# Shaping a minibinder against a cyanobacterial TPR protein

Target, a TPR repeat-containing protein from Cyanobacteriota: MDSLFIDSLLEDLKNPEQTVRDQATRKIWHIWFQQKGVHGLSMIERSQKLMDSGEIAEAEALLTELINDQPDFAEAWNRRAFLYYTTGEYSKSLRDCRMVIQINPVHFGALHGLGLCYVAMGEYVEAIRAFHRALEIQPYSQVNQKLILECTFRLN

Starting minibinder, 85 residues: MERIRELAEEIEKSEDADEVRDILREILEEIIDFLIENRGKMSKKDYDEINILIWRSSWSVFVGSPPVKKKVARKLLEKVEEVLS

A model of the two together, with the target as the first chain:
């Protein structure tokens, strides 16, 4: 039942009506954030608060503990990938993005992040490939469309 | 740039959550146009910092509270203005 509901939301991401796509995107993110219930959500929110206050080491420790306790919690890996990106640790960020995608192959947030990691590392062909995978899930994403254009310019 | 500033002023005045979301999305789309138009005129550090904000915004547009969305919009505008100065 939950998988059929997610499949319906993923199909709504391809709807020509923006309101339908926006609602589906919001519901998908809420489902992913709540993969491990209220406890998982509260840990994700704590990590973001720590990052926002500049307490990067504390946020990284919290996310690493969460990953060790619940290694199939895709959003914990996604948030640590984002943290590593903000600190310029692009190889670590990329590895965490890959773990998200391994756990949840349709995680368009991590595919986007994977592309950004490749851009930061100067790997523009790989970045374009990652952004295209994100577009297969969200074909109307102007962010990913435009990032592909930018990477294309940088190749030439 | 004038459009991004106009949108940033509009989002601060809005009390409607759906309107705040829609404005932040539009700001994001304008920021990406800014990156494309200025790709040869900014440092790698500035480009990467804008991309941090874009990545943060990818979930904030849809799940962040209106105050969080407004904060993201302010940071996006501040960074763009910093790059242009």
């Amino acid at each position: 039942m939950d998988s059929l509901f997610i499949d319906s939301l993923l199909e709504d991401l391809k709807n020509p009506e923006q309101t339908v796509r926006d609602q589906a995107t919001r519901k998908i993110w809420h489902i992913w954030f709540q993969q491990k219930g209220v406890h998982g959500l509260s840990m994700i929110e704590r990590s973001q608060k720590l990052m926002d206050s500049g307490e990067i080491a504390e946020a990284e420790a919290l996310l690493t503990e969460l990953i060790n306790d619940q290694p199939d919690f895709a959003e914990a890996w996604n948030r640590r990938a984002f943290l590593y990106y903000t600190t310029g640790e692009y190889s670590k960020s990329l590895r965490d993005c890959r773990m998200v995608i391994q756990i949840n192959p349709v995680h368009f947030g991590a595919l986007h992040g994977l592309g950004l990691c490749y851009v930061a590392m100067g790997e523009y062909v790989e970045a374009i490939r990652a952004f295209h995978r994100a577009l297969e899930i969200q074909p109307y994403s102007q962010v990913n469309q435009k990032l592909i254009l930018e990477c294309t310019f940088r190749l030439n | 740039m004038e459009r991004i500033r106009e949108l940033a002023e509009e989002i601060e005045k809005s009390e409607d959550a759906d309107e705040v979301r829609d404005i932040l999305r539009e700001i994001l789309e304008e920021i990406i146009d800014f990156l494309i138009e200025n790709r040869g005129k900014m440092s790698k550090k500035d480009y990467d910092e804008i991309n941090i904000l874009i990545w943060r915004s990818s979930w904030s547009v849809f799940v962040g509270s209106p105050p969080v969305k407004k904060k993201v919009a302010r940071k996006l505008l501040e960074k763009v203005e910093e790059v242009l100065s």

The site is almost entirely helical. Binder helix 3 lies along an aromatic-rich surface that includes target W29, F33, F82 and Y85, while helix 2 runs past target D22, Q142 and K146. All structures and outcomes here come from computation rather than experiment.

Each design is made from the current lead, initially the starting sequence, and mutations carry forward only when the lead changes. Mutations always belong to the binder, and target residues are marked as such.

## Helix 3 and the polar flanks

Problem 1. D48 hydrogen-bonds to target Y90, and I52 rests against target F82, Y85 and T86. What does D48H/I52L do?

Solution. Predicted binding is essentially unchanged. H48 keeps the hydrogen bond and also touches target Y85, L52 keeps the same neighbours, and binder K44 loses its bond to target A120. Both replacements seem able to fill the old roles.

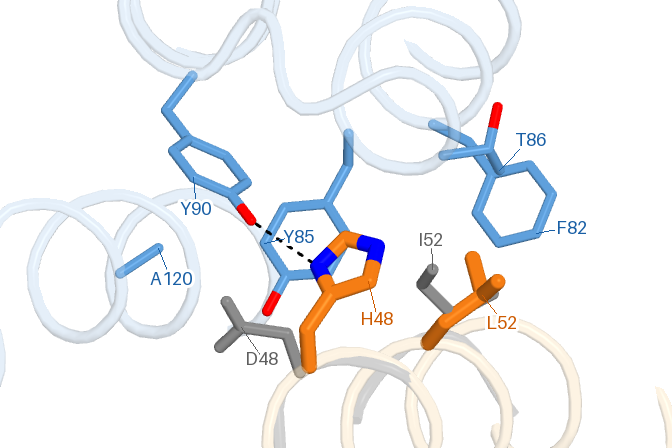
I52L and D48H beside target F82, Y85, T86, Y90 and A120, with old side chains gray, new ones orange and target residues blue. These views use one predicted model apiece and draw its polar contacts as dashes; only those that persist from model to model count as bonds in the text.

Problem 2. R25 forms a salt bridge with target D22, and K44 hydrogen-bonds to the backbone of target A120. How does R25E/K44R fare?

Solution. It comes out behind in the prediction. Neither new residue holds a contact, and the binder sits differently. An acid facing target D22 could contribute, but neither mutation can be blamed alone.

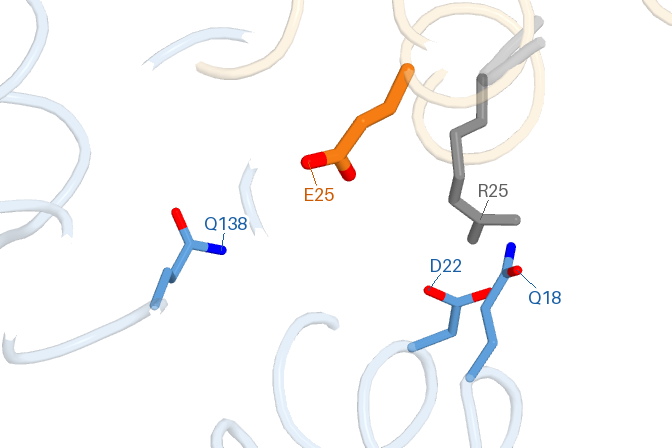
R25E with target Q18, D22 and Q138.

Problem 3. D33 pairs with target K146, K44 bonds to target A120, and F62 covers target D22, T25, R26 and W29. What follows from D33W/K44N/F62L?

Solution. Computed binding goes down. W33 and N44 find no lasting partners, and L62 now meets target W29, F33 and G109. The binder shifts, breaking helix 3 contacts with target Y90, L116 and F82, which may matter more than any one side chain.

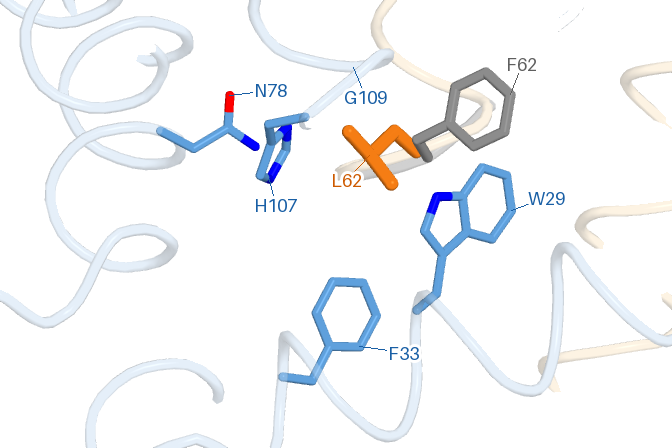
F62L, with the old binder laid onto the new pose, near target W29, F33, N78, H107 and G109.

## Helix 2 and the following loop

Problem 4. E29 touches target Q142, and D33 pairs with target K146. What is the effect of E29D/D33S?

Solution. Predicted binding holds about level, although the binder is placed differently. D29 still meets target Q142, which S33 only grazes. The salt bridge appears dispensable.

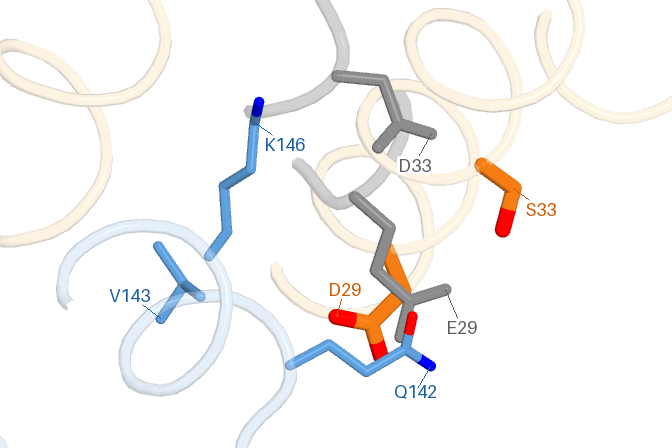
E29D and D33S with target Q142, V143 and K146.

Problem 5. I36 leans on target K146 and R39 on target F153, while R56 touches target Q48 and F82 and pairs with target D52. What about I36G/R39Y/R56K?

Solution. Computed binding stays about the same. The binder adopts another pose, with none of the new residues steadily engaged. The contacts do not explain why this costs so little.

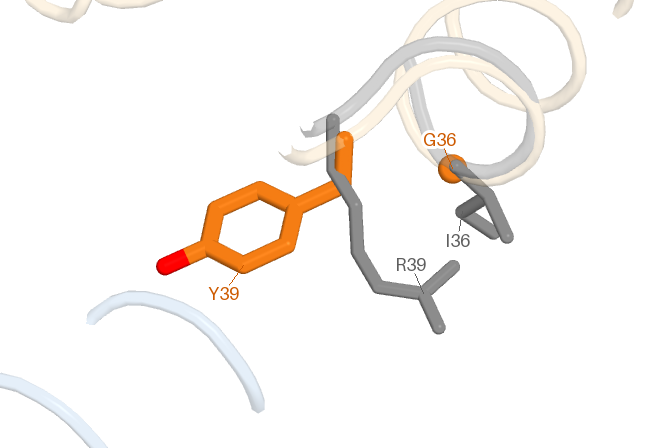
R39Y and I36G, with the old binder laid onto the new pose and no target residue close enough to draw.

Problem 6. R25 pairs with target D22, and R39 lies against target F153. Does R25K/R39K matter?

Solution. The design is roughly even in the prediction. K25 preserves the salt bridge, and K39 touches target E150. Lysine retains the positive charge, which probably makes these mild changes.

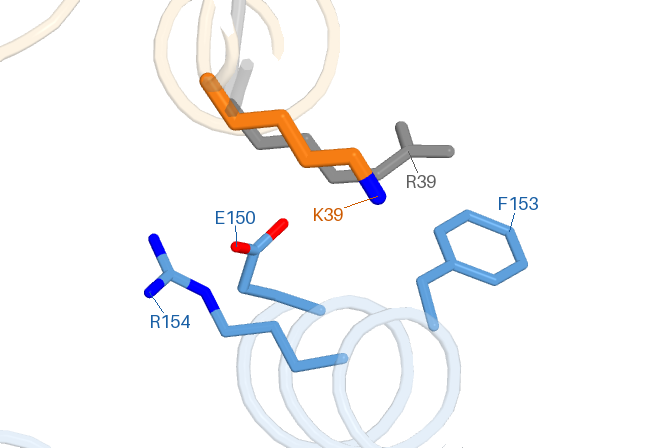
R39K with target E150, F153 and R154.

## The middle of helix 3 and its surroundings

Problem 7. N51 sits against target Y85 and L116, and S58 just brushes target W29. What does N51L/S58E do?

Solution. Predicted binding is improved, and this design becomes the current lead. L51 meets the same aromatic and aliphatic neighbours, which plausibly suit leucine better than a polar amide. E58 touches target H112 and makes a backbone-mediated hydrogen bond with target W29. Either mutation may be responsible, and the gain comes despite lost contacts with target A120, V119 and H30.

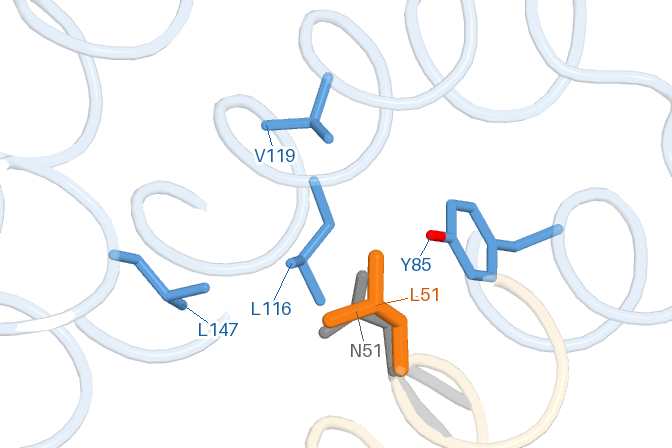
N51L with target Y85, L116, V119 and L147.

Problem 8. I52 touches target F82, Y85 and T86, and W55 nestles among target A81, F82, Y85, C97, H112, G113, L116 and C117. How does I52F/W55M fare?

Solution. Computed binding goes down sharply. M55 reaches only target Y85 and L116, F52 has no stable partner, and binder R56, W59 and F62 also lose contacts. Methionine probably cannot fill the pocket as the broad indole ring does, though phenylalanine may also be too bulky at 52.

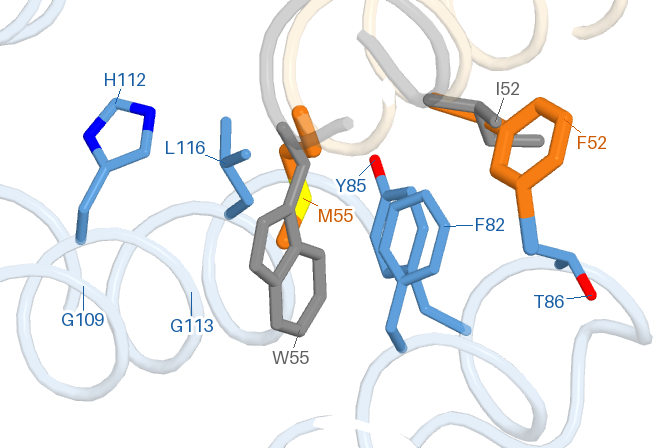
W55M and I52F with target F82, Y85, T86, G109, H112, G113 and L116.

Problem 9. D33 pairs with target K146, D48 bonds to target Y90, and W59 spans target W29, F33, R79 and F82. What comes of D33S/D48L/W59I?

Solution. Predicted binding is about unchanged. S33 hydrogen-bonds to target K146, L48 touches target A120, and I59 retains only target W29. New contacts from binder I36 and Y47 may offset the smaller side chain at 59.

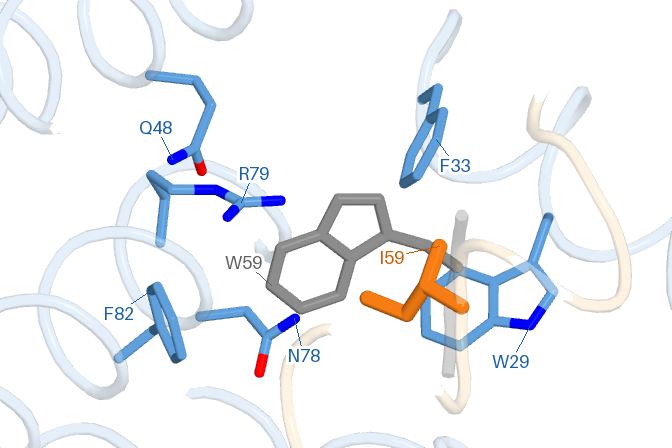
W59I with target W29, F33, Q48, N78, R79 and F82.

Problem 10. I36 touches target K146, Y47 hydrogen-bonds to target E150, and I52 meets target F82, Y85 and T86. What does I36R/Y47R/I52M do?

Solution. Computed binding hardly moves. R36 skims target E150, and flexible M52 keeps the old neighbours. R47 hydrogen-bonds to target Y124 and the backbone of target V119, a benefit perhaps cancelled by the nearby positive charge of target R154.

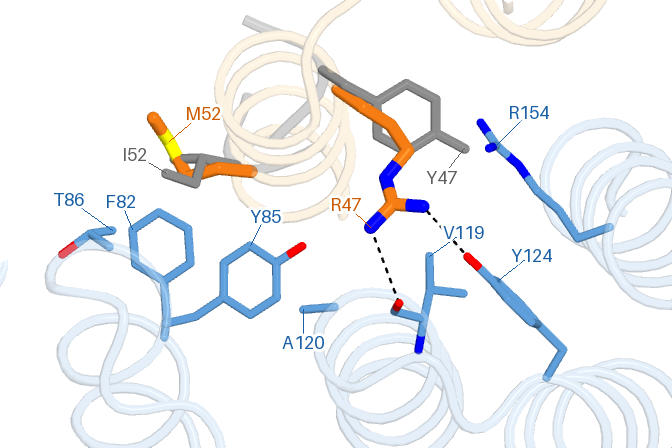
I52M and Y47R with target F82, Y85, T86, V119, A120, Y124 and R154.

Problem 11. D33 pairs with target K146, L51 touches target Y85 and L116, and R56 engages target Q48, D52 and F82. What is expected of D33R/L51V/R56Y?

Solution. It comes out far behind in the prediction. R33 puts a positive charge beside target K146, Y56 gives up the salt bridge to target D52, and binder W55 loses target H112. V51 keeps its neighbours but is shorter and less suited to a helix. Charge repulsion and a disturbed core are plausible causes that this design cannot separate.

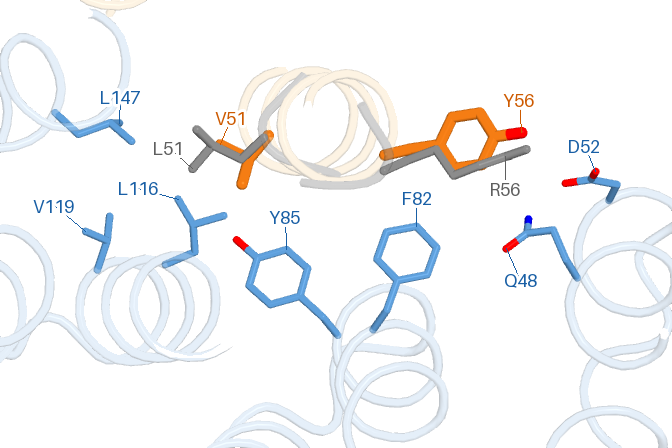
R56Y and L51V with target Q48, D52, F82, Y85, L116, V119 and L147.

Problem 12. L28 has no regular target contact, E29 touches target Q142, and I52 meets target F82, Y85 and T86. How does L28A/E29I/I52T fare?

Solution. The combination is predicted to boost binding and joins N51L/S58E in the current lead. A28 stays off the target, while I29 and T52 keep their predecessors' partners. Elsewhere, K44 regains its bond to target A120, Y47 reaches target R154, and K75 on helix 4 pairs with target D52. The mutated residues' own contacts do not explain the gain, which may reflect a subtle reseating.

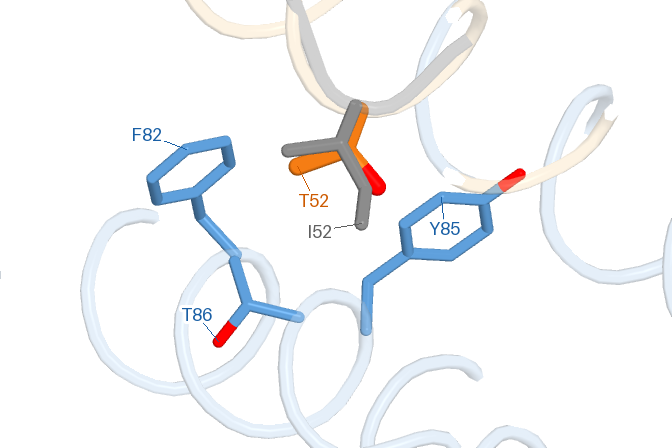
I52T with target F82, Y85 and T86.

## Either side of the central pocket

Problem 13. R25 pairs with target D22, D48 bonds to target Y90, and W59 spans target W29, F33, R79 and F82. What does R25E/D48L/W59I do?

Solution. The prediction puts it about level with the current lead. E25 sits near the like charge of target D22, L48 touches target Y90 and A120, and I59 keeps only target F82. Added nonpolar contacts, from I36 to target L149 and F153 and from Y47 to target V119, may compensate.

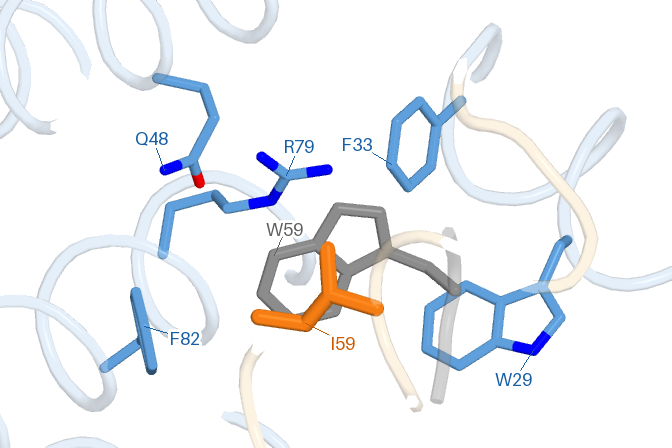
W59I with target W29, F33, Q48, R79 and F82.

Problem 14. Y47 contacts target E150 and R154, R56 engages target Q48, D52 and F82, and E58 meets target W29 and H112. What follows from Y47L/R56Q/E58S?

Solution. Predicted binding remains much the same. L47 scarcely reaches target R154, Q56 keeps target F82, and S58 retains the backbone-mediated bond with target W29. The polar links lost at 47 and 56 seem to add little, perhaps because water competes for them.

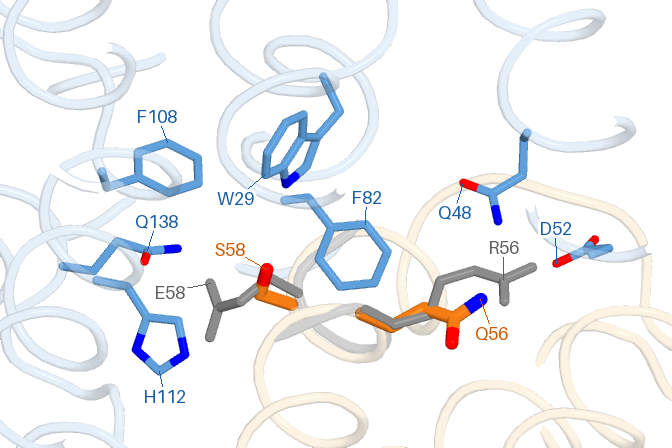
E58S and R56Q with target W29, Q48, D52, F82, F108, H112 and Q138.

Problem 15. R56 and K75 both pair with target D52, and E58 meets target W29 and H112. What about R56D/E58F/K75R?

Solution. Computed binding shows no clear change. Both salt bridges disappear, leaving R75 unengaged and D56 against target F82. F58 lies on target F108, G109 and H112, and this aromatic contact may balance the losses.

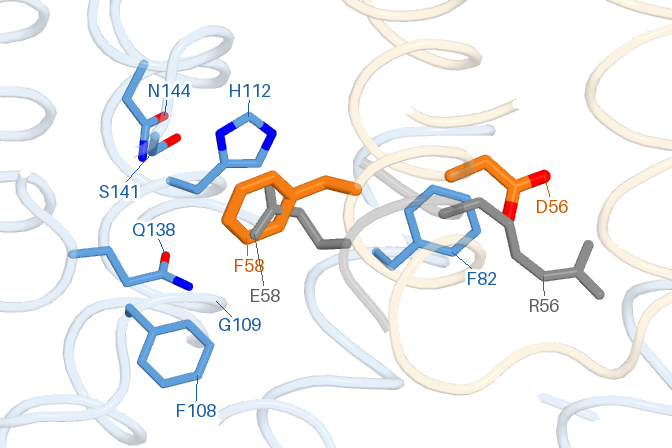
E58F and R56D with target F82, F108, G109, H112, Q138, S141 and N144.

Problem 16. Y47 contacts target E150 and R154, and F62 covers target D22, T25, R26 and W29. How does Y47R/F62N fare?

Solution. It comes out neither clearly ahead nor behind in the prediction. R47 again bonds to target V119 and Y124 near target R154, while N62 touches only target T25. A ring at 62 appears unnecessary, at least alongside R47.

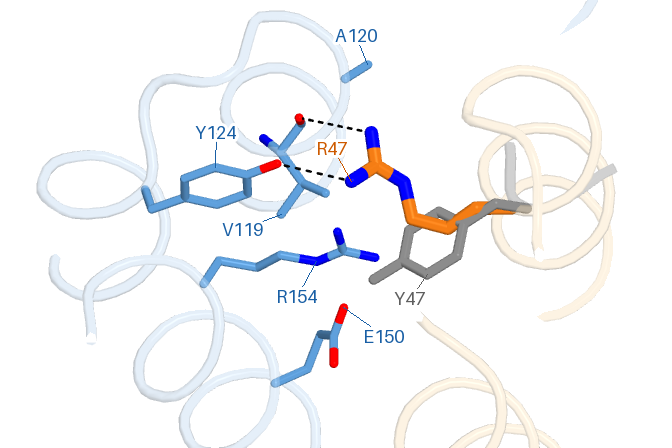
Y47R with target V119, A120, Y124, E150 and R154.

## The whole interface

The best overall is design 12, which carries L28A/E29I/N51L/I52T/S58E and comes out far ahead of the start in the prediction.

Final sequence: MERIRELAEEIEKSEDADEVRDILREIAIEIIDFLIENRGKMSKKDYDEILTLIWRSEWSVFVGSPPVKKKVARKLLEKVEEVLS

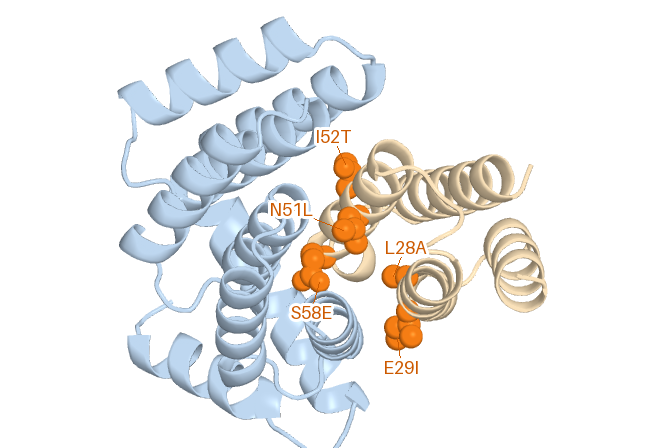
The final complex, with the target pale blue, the binder pale orange and side chains that differ from the start as orange spheres.

The predictions favor a binder anchored by the middle of helix 3, although every design combines mutations, so individual roles are inferred. The core is tryptophan at 55, in the pocket lined by target F82, Y85, H112 and L116, with leucine at 51 against target L116. Position 52 suits a modest, nonaromatic side chain: threonine appears in the best design, and isoleucine, leucine and methionine also fit. That design also has glutamate at 58 by target H112, isoleucine at 29 by target Q142, and alanine at 28.

Around this core, binder positions 47, 48, 56, 58, 59 and 62 accept quite different side chains in some combinations, and the salt bridges look individually expendable. Position 33, facing target K146, accommodates aspartate or serine. The predictions argue against shrinking W55 while placing a ring at 52, and against combinations that put arginine or tryptophan at 33, especially arginine together with valine at 51 and tyrosine at 56.